The target is a rubrerythrin diiron-binding domain-containing protein from a Chloroflexota bacterium.

Target sequence: MTVQTSHHYRSSGGIQSPIDDQLYDLLQALTSKCEAIEAYAKYEEDADGDAKQLFQELARDDTRHAERLLEQLRNRLNR

Starting antibody Fv, with the heavy chain (HC) and light chain (LC) each numbered sequentially: VH: QVQLVQSGAEVKKPGASVKVSCKAFGYTLATSTIHWVRQAPGQGLEWVGWIAGIIGHTNYAQKFQGRVTMTRDTSISTAYMELSRLRSDDTAVYYCARENSEYKYFDIWGQGTMVTVSS VL: DIQMTQSPSSVSASVGDRVTIACRASESISNYLNWYQQRPGKAPQLLIYAASTLASGVPSRFSGSGSGTDFTLTINSLQPEDFATYYCQQTGGYVDTFGGGTKLEIK

Computed backbone of the complex, before any changes:
């Protein structure tokens, strides 16, 4: 999983970004959460015992975070 | 108004499968997690599992692992629970419920779907 | 899984009485405990979340208390509509677990 993303597009001097920084940040955060949820699903299939339970917990917590991020995005886009 | 509306009662024979639907009204299913909870006649509540609307990820109680499949179709705002290889002790009312996005509680419940398994 | 022990399994009481229902977790769940009311033939409805916070529209005669492993639901001055079954639910772990229920019956 690649965790580093380029931010040149957001702050490109004389070139206007097609989305503002707040919208960009929400999109990046949501994407990161969805990728983590998918990764944890794979990790829990490999694991057993306490580790499996922890990955299930992480996936559930990040699911709620992703839902809240998506709701924020939806609200912002409907302005 | 926000609500969850479930499909109607089902009568099944042992060994069959049942698929119960749960349609969301008044909000976006993609932004919520739907839990399924069953209740056998005269008994308490039993958690079956959940499905998240955003990417379709699921988590099932161990008792149901291998027999239950939860899916959703966000284009028609509907979640589904399918239970296979039915037996008489699967007779129960099956509820869907929405998990609140800030706190871990079920704020909206469907009306319930009675599934009867008899020979 | 975290086991929830709910007691009593049933209680008989009269309108106007004070009733206390207990719920005990097999390990600490901090304040991650909810209470639901279920009337016959109806889906459960949230009463209290986070151990002590009343859900919107719930009468103030309902109160919740506790933290860690021991929790109580108290109903002050029972009304006719309060005769129902009550369930606790823990959400402190990776899965949810319900208590066995307490049926509150009219004496």
């Amino acid at each position: 999983m690649t965790v580093q993303t380029s931010h040149h597009y957001r702050s490109s001097g004389g070139i206007q970004s097609p989305i503002d920084d707040q919208l960009y940040d929400l999109l990046q955060a949501l994407t990161s959460k969805c990728e983590a949820i998918e990764a944890y699903a794979k990790y829990e299939e490999d694991a057993d015992g306490d580790a499996k339970q922890l990955f299930q917990e992480l996936a559930r917590d990040d699911t709620r975070h992703a839902e809240r991020l998506l709701e924020q995005l939806r609200n912002r886009l409907n302005r | 108004q926000v609500q969850l509306v479930q499909s109607g009662a089902e009568v099944k024979k042992p060994g069959a499968s049942v698929k119960v639907s749960c349609k969301a009204f008044g909000y976006t299913l993609a932004t919520s997690t739907i839990h399924w909870v069953r209740q056998a006649p005269g008994q308490g509540l039993e958690w079956v599992g959940w499905i998240a609307g955003i990417i379709g990820h699921t988590n099932y109680a161990q008792k149901f692992q291998g027999r239950v499949t939860m899916t959703r179709d966000t284009s028609i705002s509907t979640a589904y629970m399918e239970l296979s290889r039915l037996r008489s002790d699967d007779t129960a009312v099956y509820y869907c419920a929405r998990e609140n996005s800030e706190y871990k509680y079920f704020d909206i419940w469907g009306q319930g779907t009675m599934v009867t398994v008899s020979s | 899984d975290i086991q929830m022990t709910q007691s009593p399994s049933s209680v008989s009481a009269s309108v106007g009485d004070r009733v206390t229902i207990a719920c005990r977790a097999s390990e600490s769940i901090s304040n991650y405990l909810n209470w639901y009311q279920q009337r016959p033939g109806k889906a459960p409805q949230l009463l209290i979340y986070a151990a002590s916070t009343l859900a919107s529209g719930v009468p103030s005669r309902f109160s919740g208390s506790g933290s860690g492993t021991d929790f109580t639901l108290t109903i002050n001055s029972l009304q006719p509509e309060d005769f129902a079954t009550y369930y606790c639910q823990q959400t402190g772990g990776y899965v949810d677990t319900f208590g066995g229920g307490t049926k509150l019956e009219i004496k």

All structures and binding effects here are model predictions, so experiments could show something different.

The first design combines HC S32A and H57Y. HC S32 only grazes target E67, while HC H57 rests against target I37 and A41. Binding under these mutations is predicted to be impaired, so the starting Fv remains the parent sequence. The model finds no reliable pose, leaving no contacts to show which mutation is responsible.

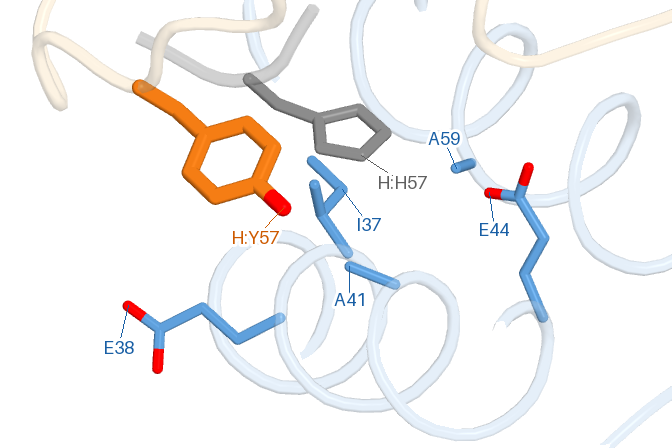
HC H57Y beside target I37, E38, A41, E44 and A59, with the old side chain gray, the new one orange and target residues blue. The close-ups each come from a single predicted structure, whose polar contacts are dashed; a bond that most other predictions lack is treated as absent in the text.

Next are HC I55V and LC D96R. HC I55 contacts target I37, and LC D96 forms a salt bridge with target R60. This mutant has diminished predicted binding and no dependable pose. An arginine facing R60 probably turns attraction into repulsion, although the shorter valine may also lose packing.

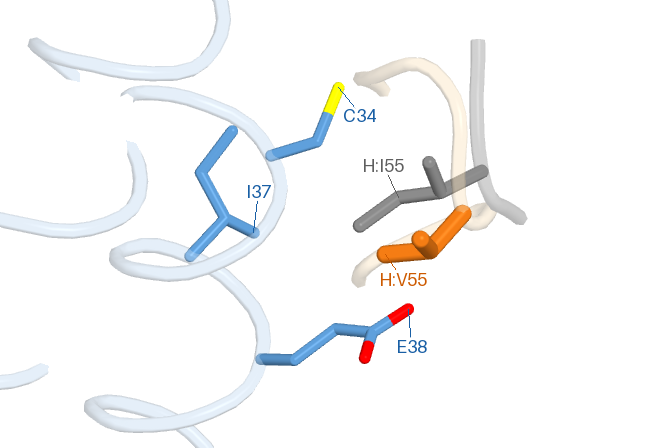
HC I55V overlaid on the parent pose, near target C34, I37 and E38.

HC S101K and LC Y94R replace a serine that brushes target R64 and R68 and a tyrosine lying against target Q53, Q56 and E57. According to the model, the pair decreases binding. The pose is uncertain, but a lysine beside two arginines is a plausible liability.

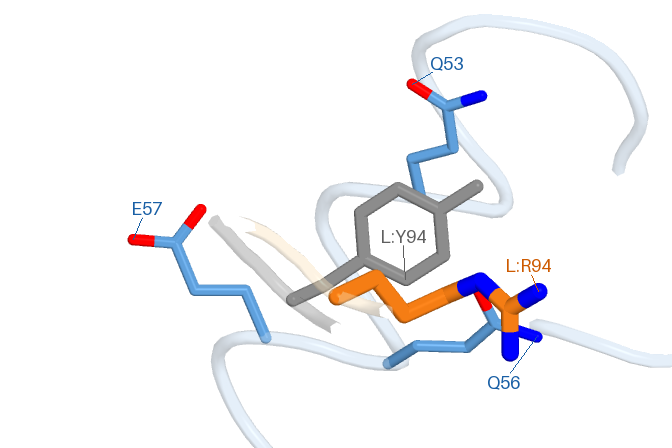
LC Y94R overlaid on the parent pose, near target Q53, Q56 and E57.

Another design makes HC T31R, W50L and I55F with LC V95W. The original HC residues touch target L70, R60 and I37, respectively, while LC V95 has no stable contact. Predicted binding is impaired. With so many size changes and no trustworthy pose, the cause stays open.

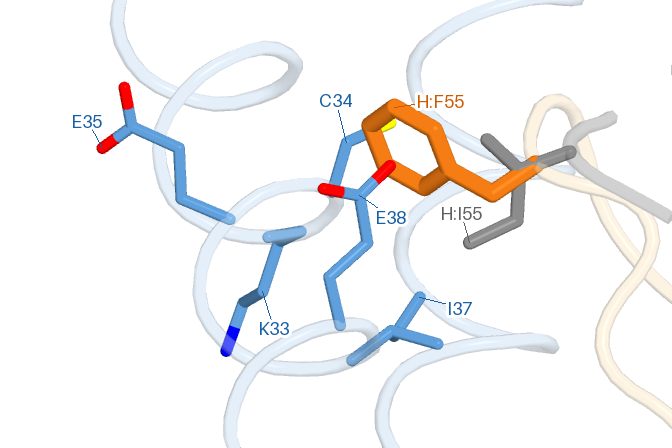
HC I55F overlaid on the parent pose, near target C34, I37 and E38.

HC I54L, H57Y, S101P and K104E come together. HC I54 touches target C34, A66 and L70, HC H57 touches I37 and A41, and HC S101 skims R64 and R68. HC K104 pairs with target D61 but also sits against the positive R64. The mutant shows enhanced predicted binding and becomes the parent sequence.

HC E104 now forms a salt bridge with target R64, and HC P101 packs against R64 and R68. HC Y57 keeps the histidine's partners, reaches target A59 and hydrogen-bonds to E44, while HC L54 retains only C34. Elsewhere, HC W50 picks up target T63, and HC E99 comes near the like-charged E67. Relieving repulsion at R64 and extending the aromatic side chain both look helpful, but H57Y also appears in the unsuccessful first design, and no mutation can take sole credit.

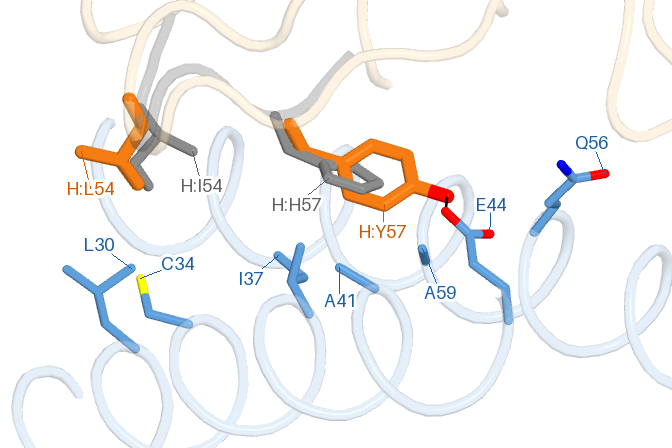
HC H57Y and I54L among target L30, C34, I37, A41, E44, Q56 and A59.

LC Y94P is tested alone. The tyrosine lies against target Q53, Q56 and E57, with a backbone hydrogen bond to R60. In the model, the mutation increases binding, and it is carried forward. Proline keeps the Q56 and E57 contacts and the hydrogen bond. The aromatic ring thus seems dispensable, and proline's restricted backbone may hold the loop in a useful shape.

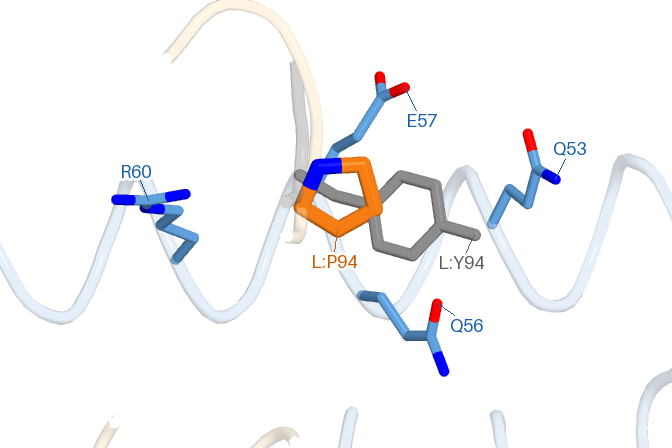
LC Y94P beside target Q53, Q56, E57 and R60.

HC T31N, Y57M and P101D are combined with LC V95E. HC T31 contacts target L70, HC Y57 covers I37, A41, E44 and A59, HC P101 meets R68, and LC V95 grazes R60. Binding is predicted to be severely impaired, with no reliable pose. Methionine cannot reproduce the tyrosine's hydrogen bond to E44, and losing proline may loosen its loop, but the effects cannot be separated.

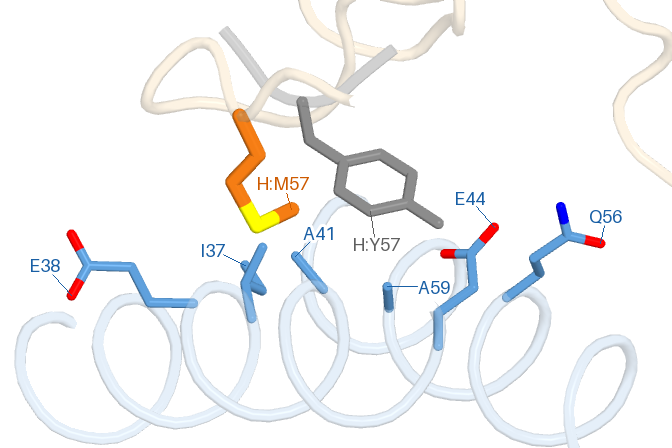
HC Y57M with target I37, E38, A41, E44, Q56 and A59.

LC P94W replaces the proline that contacts target Q56 and E57 and makes a backbone hydrogen bond to R60. This mutant's predicted binding is greatly diminished. No convincing pose emerges, but the single mutation pins the loss on this position. Since tyrosine is accommodated here, tryptophan's larger ring may fit poorly, on top of the loss of proline's constraint.

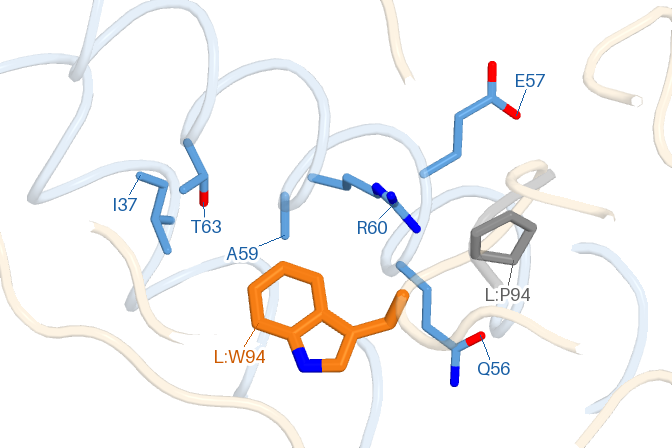
LC P94W with target I37, Q56, E57, A59, R60 and T63.

HC A30L and T33S alter the first heavy-chain loop. HC A30 just reaches target L70, and HC T33 hydrogen-bonds to target E67 through both backbone and side chain. According to the model, the pair increases binding, and both join the parent sequence.

Serine preserves those bonds, while leucine only brushes target E67 and L70. HC P101 gains a backbone hydrogen bond to target R64. HC E99 loses its unfavorable approach to E67 along with a salt bridge to R64, and HC T28 loses its hydrogen bond to R74. The local contacts explain little, so a small resettling of the interface may be responsible.

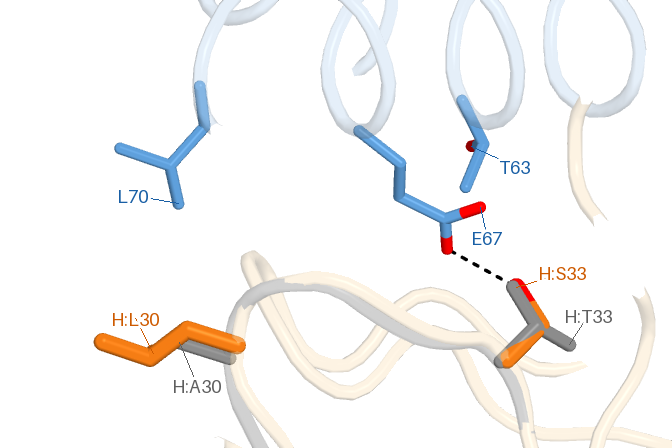
HC T33S and A30L near target T63, E67 and L70.

HC T28Y and W50Q change a threonine touching target R74 and a tryptophan lying against target R60 and T63. Modelled binding is severely impaired. HC Y28 reaches both L70 and R74, but HC Q50 hardly meets R60, and HC E99 again approaches E67. Losing the broad aromatic surface probably outweighs anything the tyrosine adds.

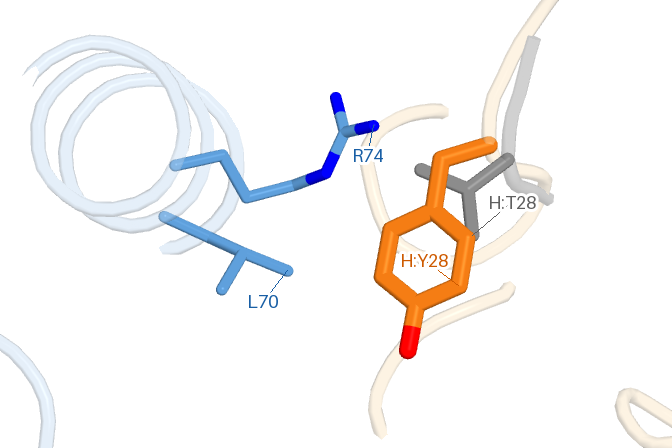
HC T28Y beside target L70 and R74.

HC L30I and N59R affect marginal contacts, the leucine's with target E67 and L70 and the asparagine's with target Q56. The mutant has diminished predicted binding. Yet HC I30 packs against L70, and HC R59 contacts Q56 and forms a salt bridge with E44. HC E99 moving near target E67 may offset these gains, though the contacts do not clearly explain the loss.

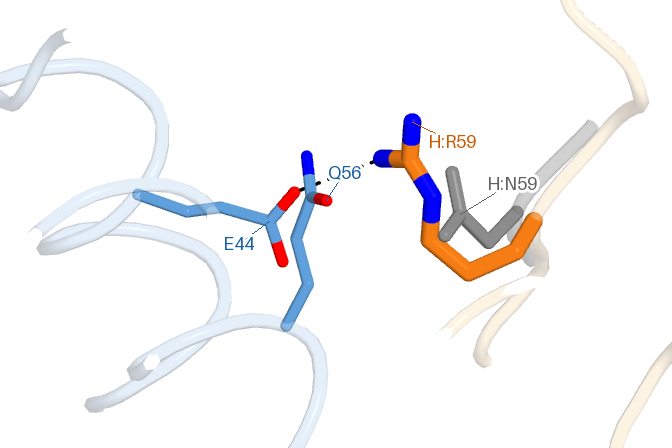
HC N59R beside target E44 and Q56.

LC T53N changes a residue with no persistent target contact. In the model it leaves binding essentially unaffected, and it is not kept. Asparagine also stays clear of the target, which likely explains the result, although LC P94 loses a contact with target Q53.

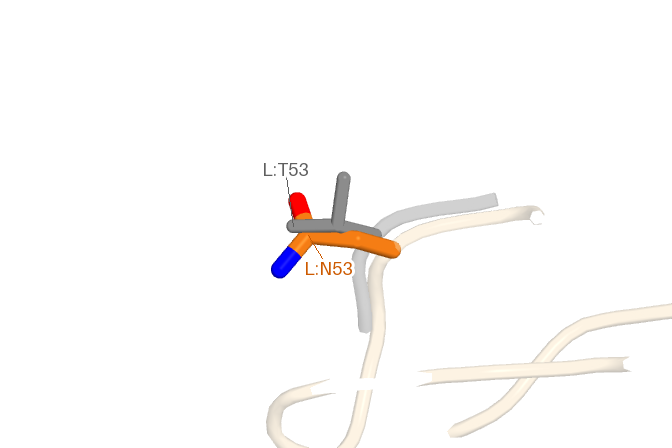
LC T53N, with no target residue close enough to draw.

HC S33R, P101Y and E102Y come with LC G93A. HC S33 hydrogen-bonds to target E67, HC P101 contacts R64, E67 and R68, HC E102 rests on R68, and LC G93 skims E57 and R60. Predicted binding is severely impaired, and the pose is unresolved. Large side chains at HC 33 and 101 may crowd a region where compact ones sit close to the helix.

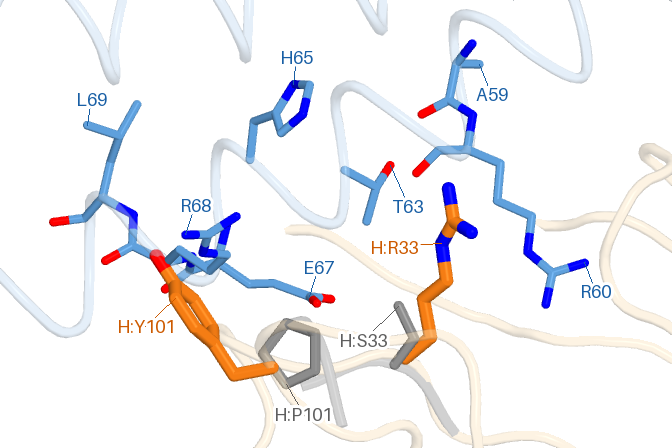
HC P101Y and S33R overlaid on the parent pose, near target residues including R60, T63, E67 and R68.

HC T31V and LC V95M replace a threonine against target L70 and a valine grazing target R60. This mutant's predicted binding is roughly preserved, and the parent sequence stays. HC V31 still contacts L70, LC M95 only brushes Q56 and R60, and LC P94 loses Q53. Valine resembles threonine in shape, suggesting that the hydroxyl matters little here.

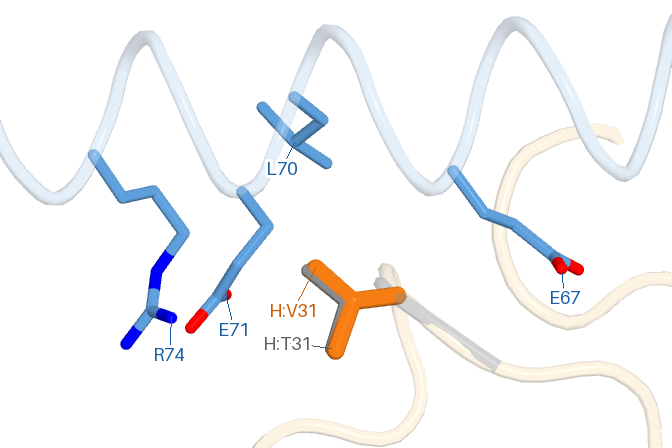
HC T31V near target E67, L70, E71 and R74.

HC A52P is paired with LC P94R. The alanine lightly touches target T63, while the proline contacts target Q53, Q56 and E57 and has a backbone hydrogen bond to R60. According to the model, binding decreases sharply, with no reliable pose. Both designs with arginine at LC 94 fare poorly, but neither isolates it, and a proline at HC 52 could distort its own loop.

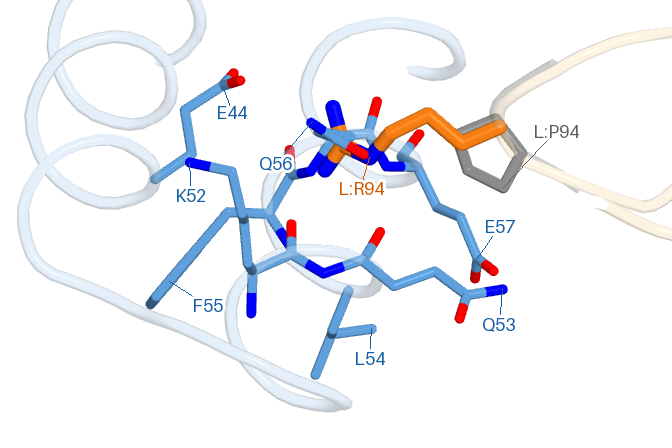
LC P94R overlaid on the parent pose, near target residues including Q53, Q56 and E57.

HC I55M and E102D change an isoleucine against target C34, I37 and E38 and a glutamate against target R68. Binding is predicted to be impaired. Methionine keeps the same partners, and aspartate gains a salt bridge to R68. However, HC Y57 loses target I37, and HC P101 loses its R68 packing and its hydrogen bond to R64. These conservative swaps seem to cost their neighbors more than they add.

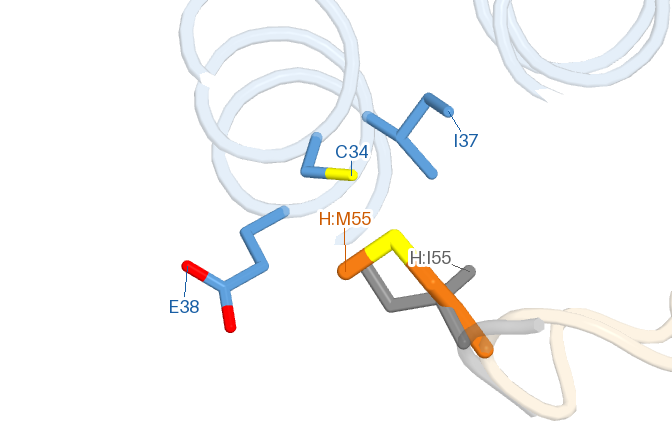
HC I55M beside target C34, I37 and E38.

HC S32R and N59Y replace residues that just reach target E67 and Q56, respectively. The mutant shows diminished predicted binding. HC R32 still only grazes E67, while HC Y59 packs against Q56 and hydrogen-bonds to it. HC E99 regains its salt bridge to target R64 but nears E67, and HC P101 loses its backbone bond to R64. Those shifts may outweigh the new contact.

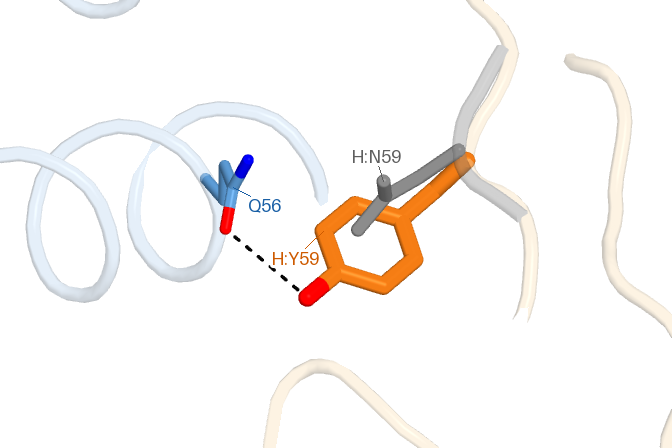
HC N59Y beside target Q56.

HC Y103L and LC T91N change residues that have no steady contact with the target. In the model, the pair increases binding, and both are kept. HC L103 remains out of contact, and LC N91 only brushes target R60 and R64. HC E99 gains a salt bridge to R64, and HC E104 is no longer close to the like-charged target D61, although HC P101 loses its backbone bond to R64. The benefit is probably indirect, through better placement of the loop's charges.

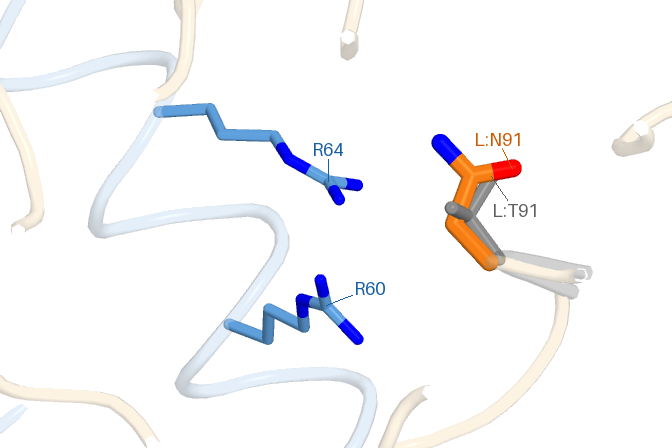
LC T91N near target R60 and R64.

This is the best design overall, with a confidently modelled interface and far better predicted binding than the start. It carries HC A30L, T33S, I54L, H57Y, S101P, Y103L and K104E, plus LC T91N and Y94P.

Final sequence: VH: QVQLVQSGAEVKKPGASVKVSCKAFGYTLLTSSIHWVRQAPGQGLEWVGWIAGLIGYTNYAQKFQGRVTMTRDTSISTAYMELSRLRSDDTAVYYCARENPELEYFDIWGQGTMVTVSS VL: DIQMTQSPSSVSASVGDRVTIACRASESISNYLNWYQQRPGKAPQLLIYAASTLASGVPSRFSGSGSGTDFTLTINSLQPEDFATYYCQQNGGPVDTFGGGTKLEIK

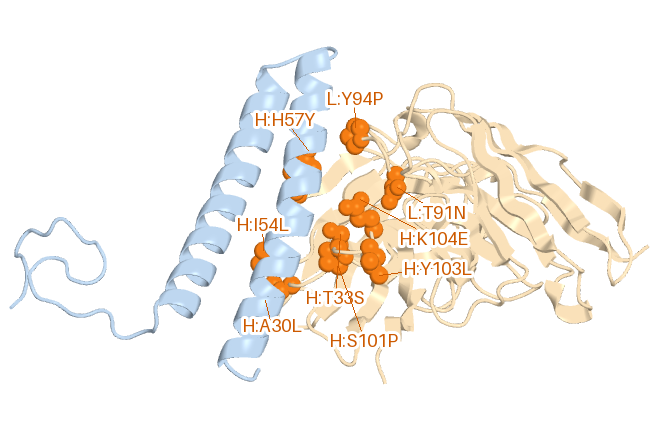
The final complex, with the target pale blue, the binder pale orange and side chains that differ from the start as orange spheres.

The predictions favor a binder that meets this helical surface's arginines with acidic side chains: LC D96 and HC E99 for target R60, and HC E99 and E104 for target R64, with HC E102 against R68. They also favor a small hydroxyl side chain at HC 33 for target E67, and compact prolines at HC 101 and LC 94. Of the retained mutations, only LC Y94P is tested alone.

Around that polar center, the preferred packing comes from tryptophan at HC 50 against target R60 and T63, isoleucine at HC 55 against C34, I37 and E38, and tyrosine at HC 57, which covers I37 and A41 while hydrogen-bonding to E44. Either threonine or valine at HC 31 appears to suit target L70.

The predictions argue against tryptophan at LC 94 and, less directly, against positive charges facing the target's arginines, bulky residues at HC 33 or 101, and shrinking HC W50. An extra salt bridge or hydrogen bond, as in the HC 59 variants, does not ensure better predicted binding, so check what happens to the surrounding contacts.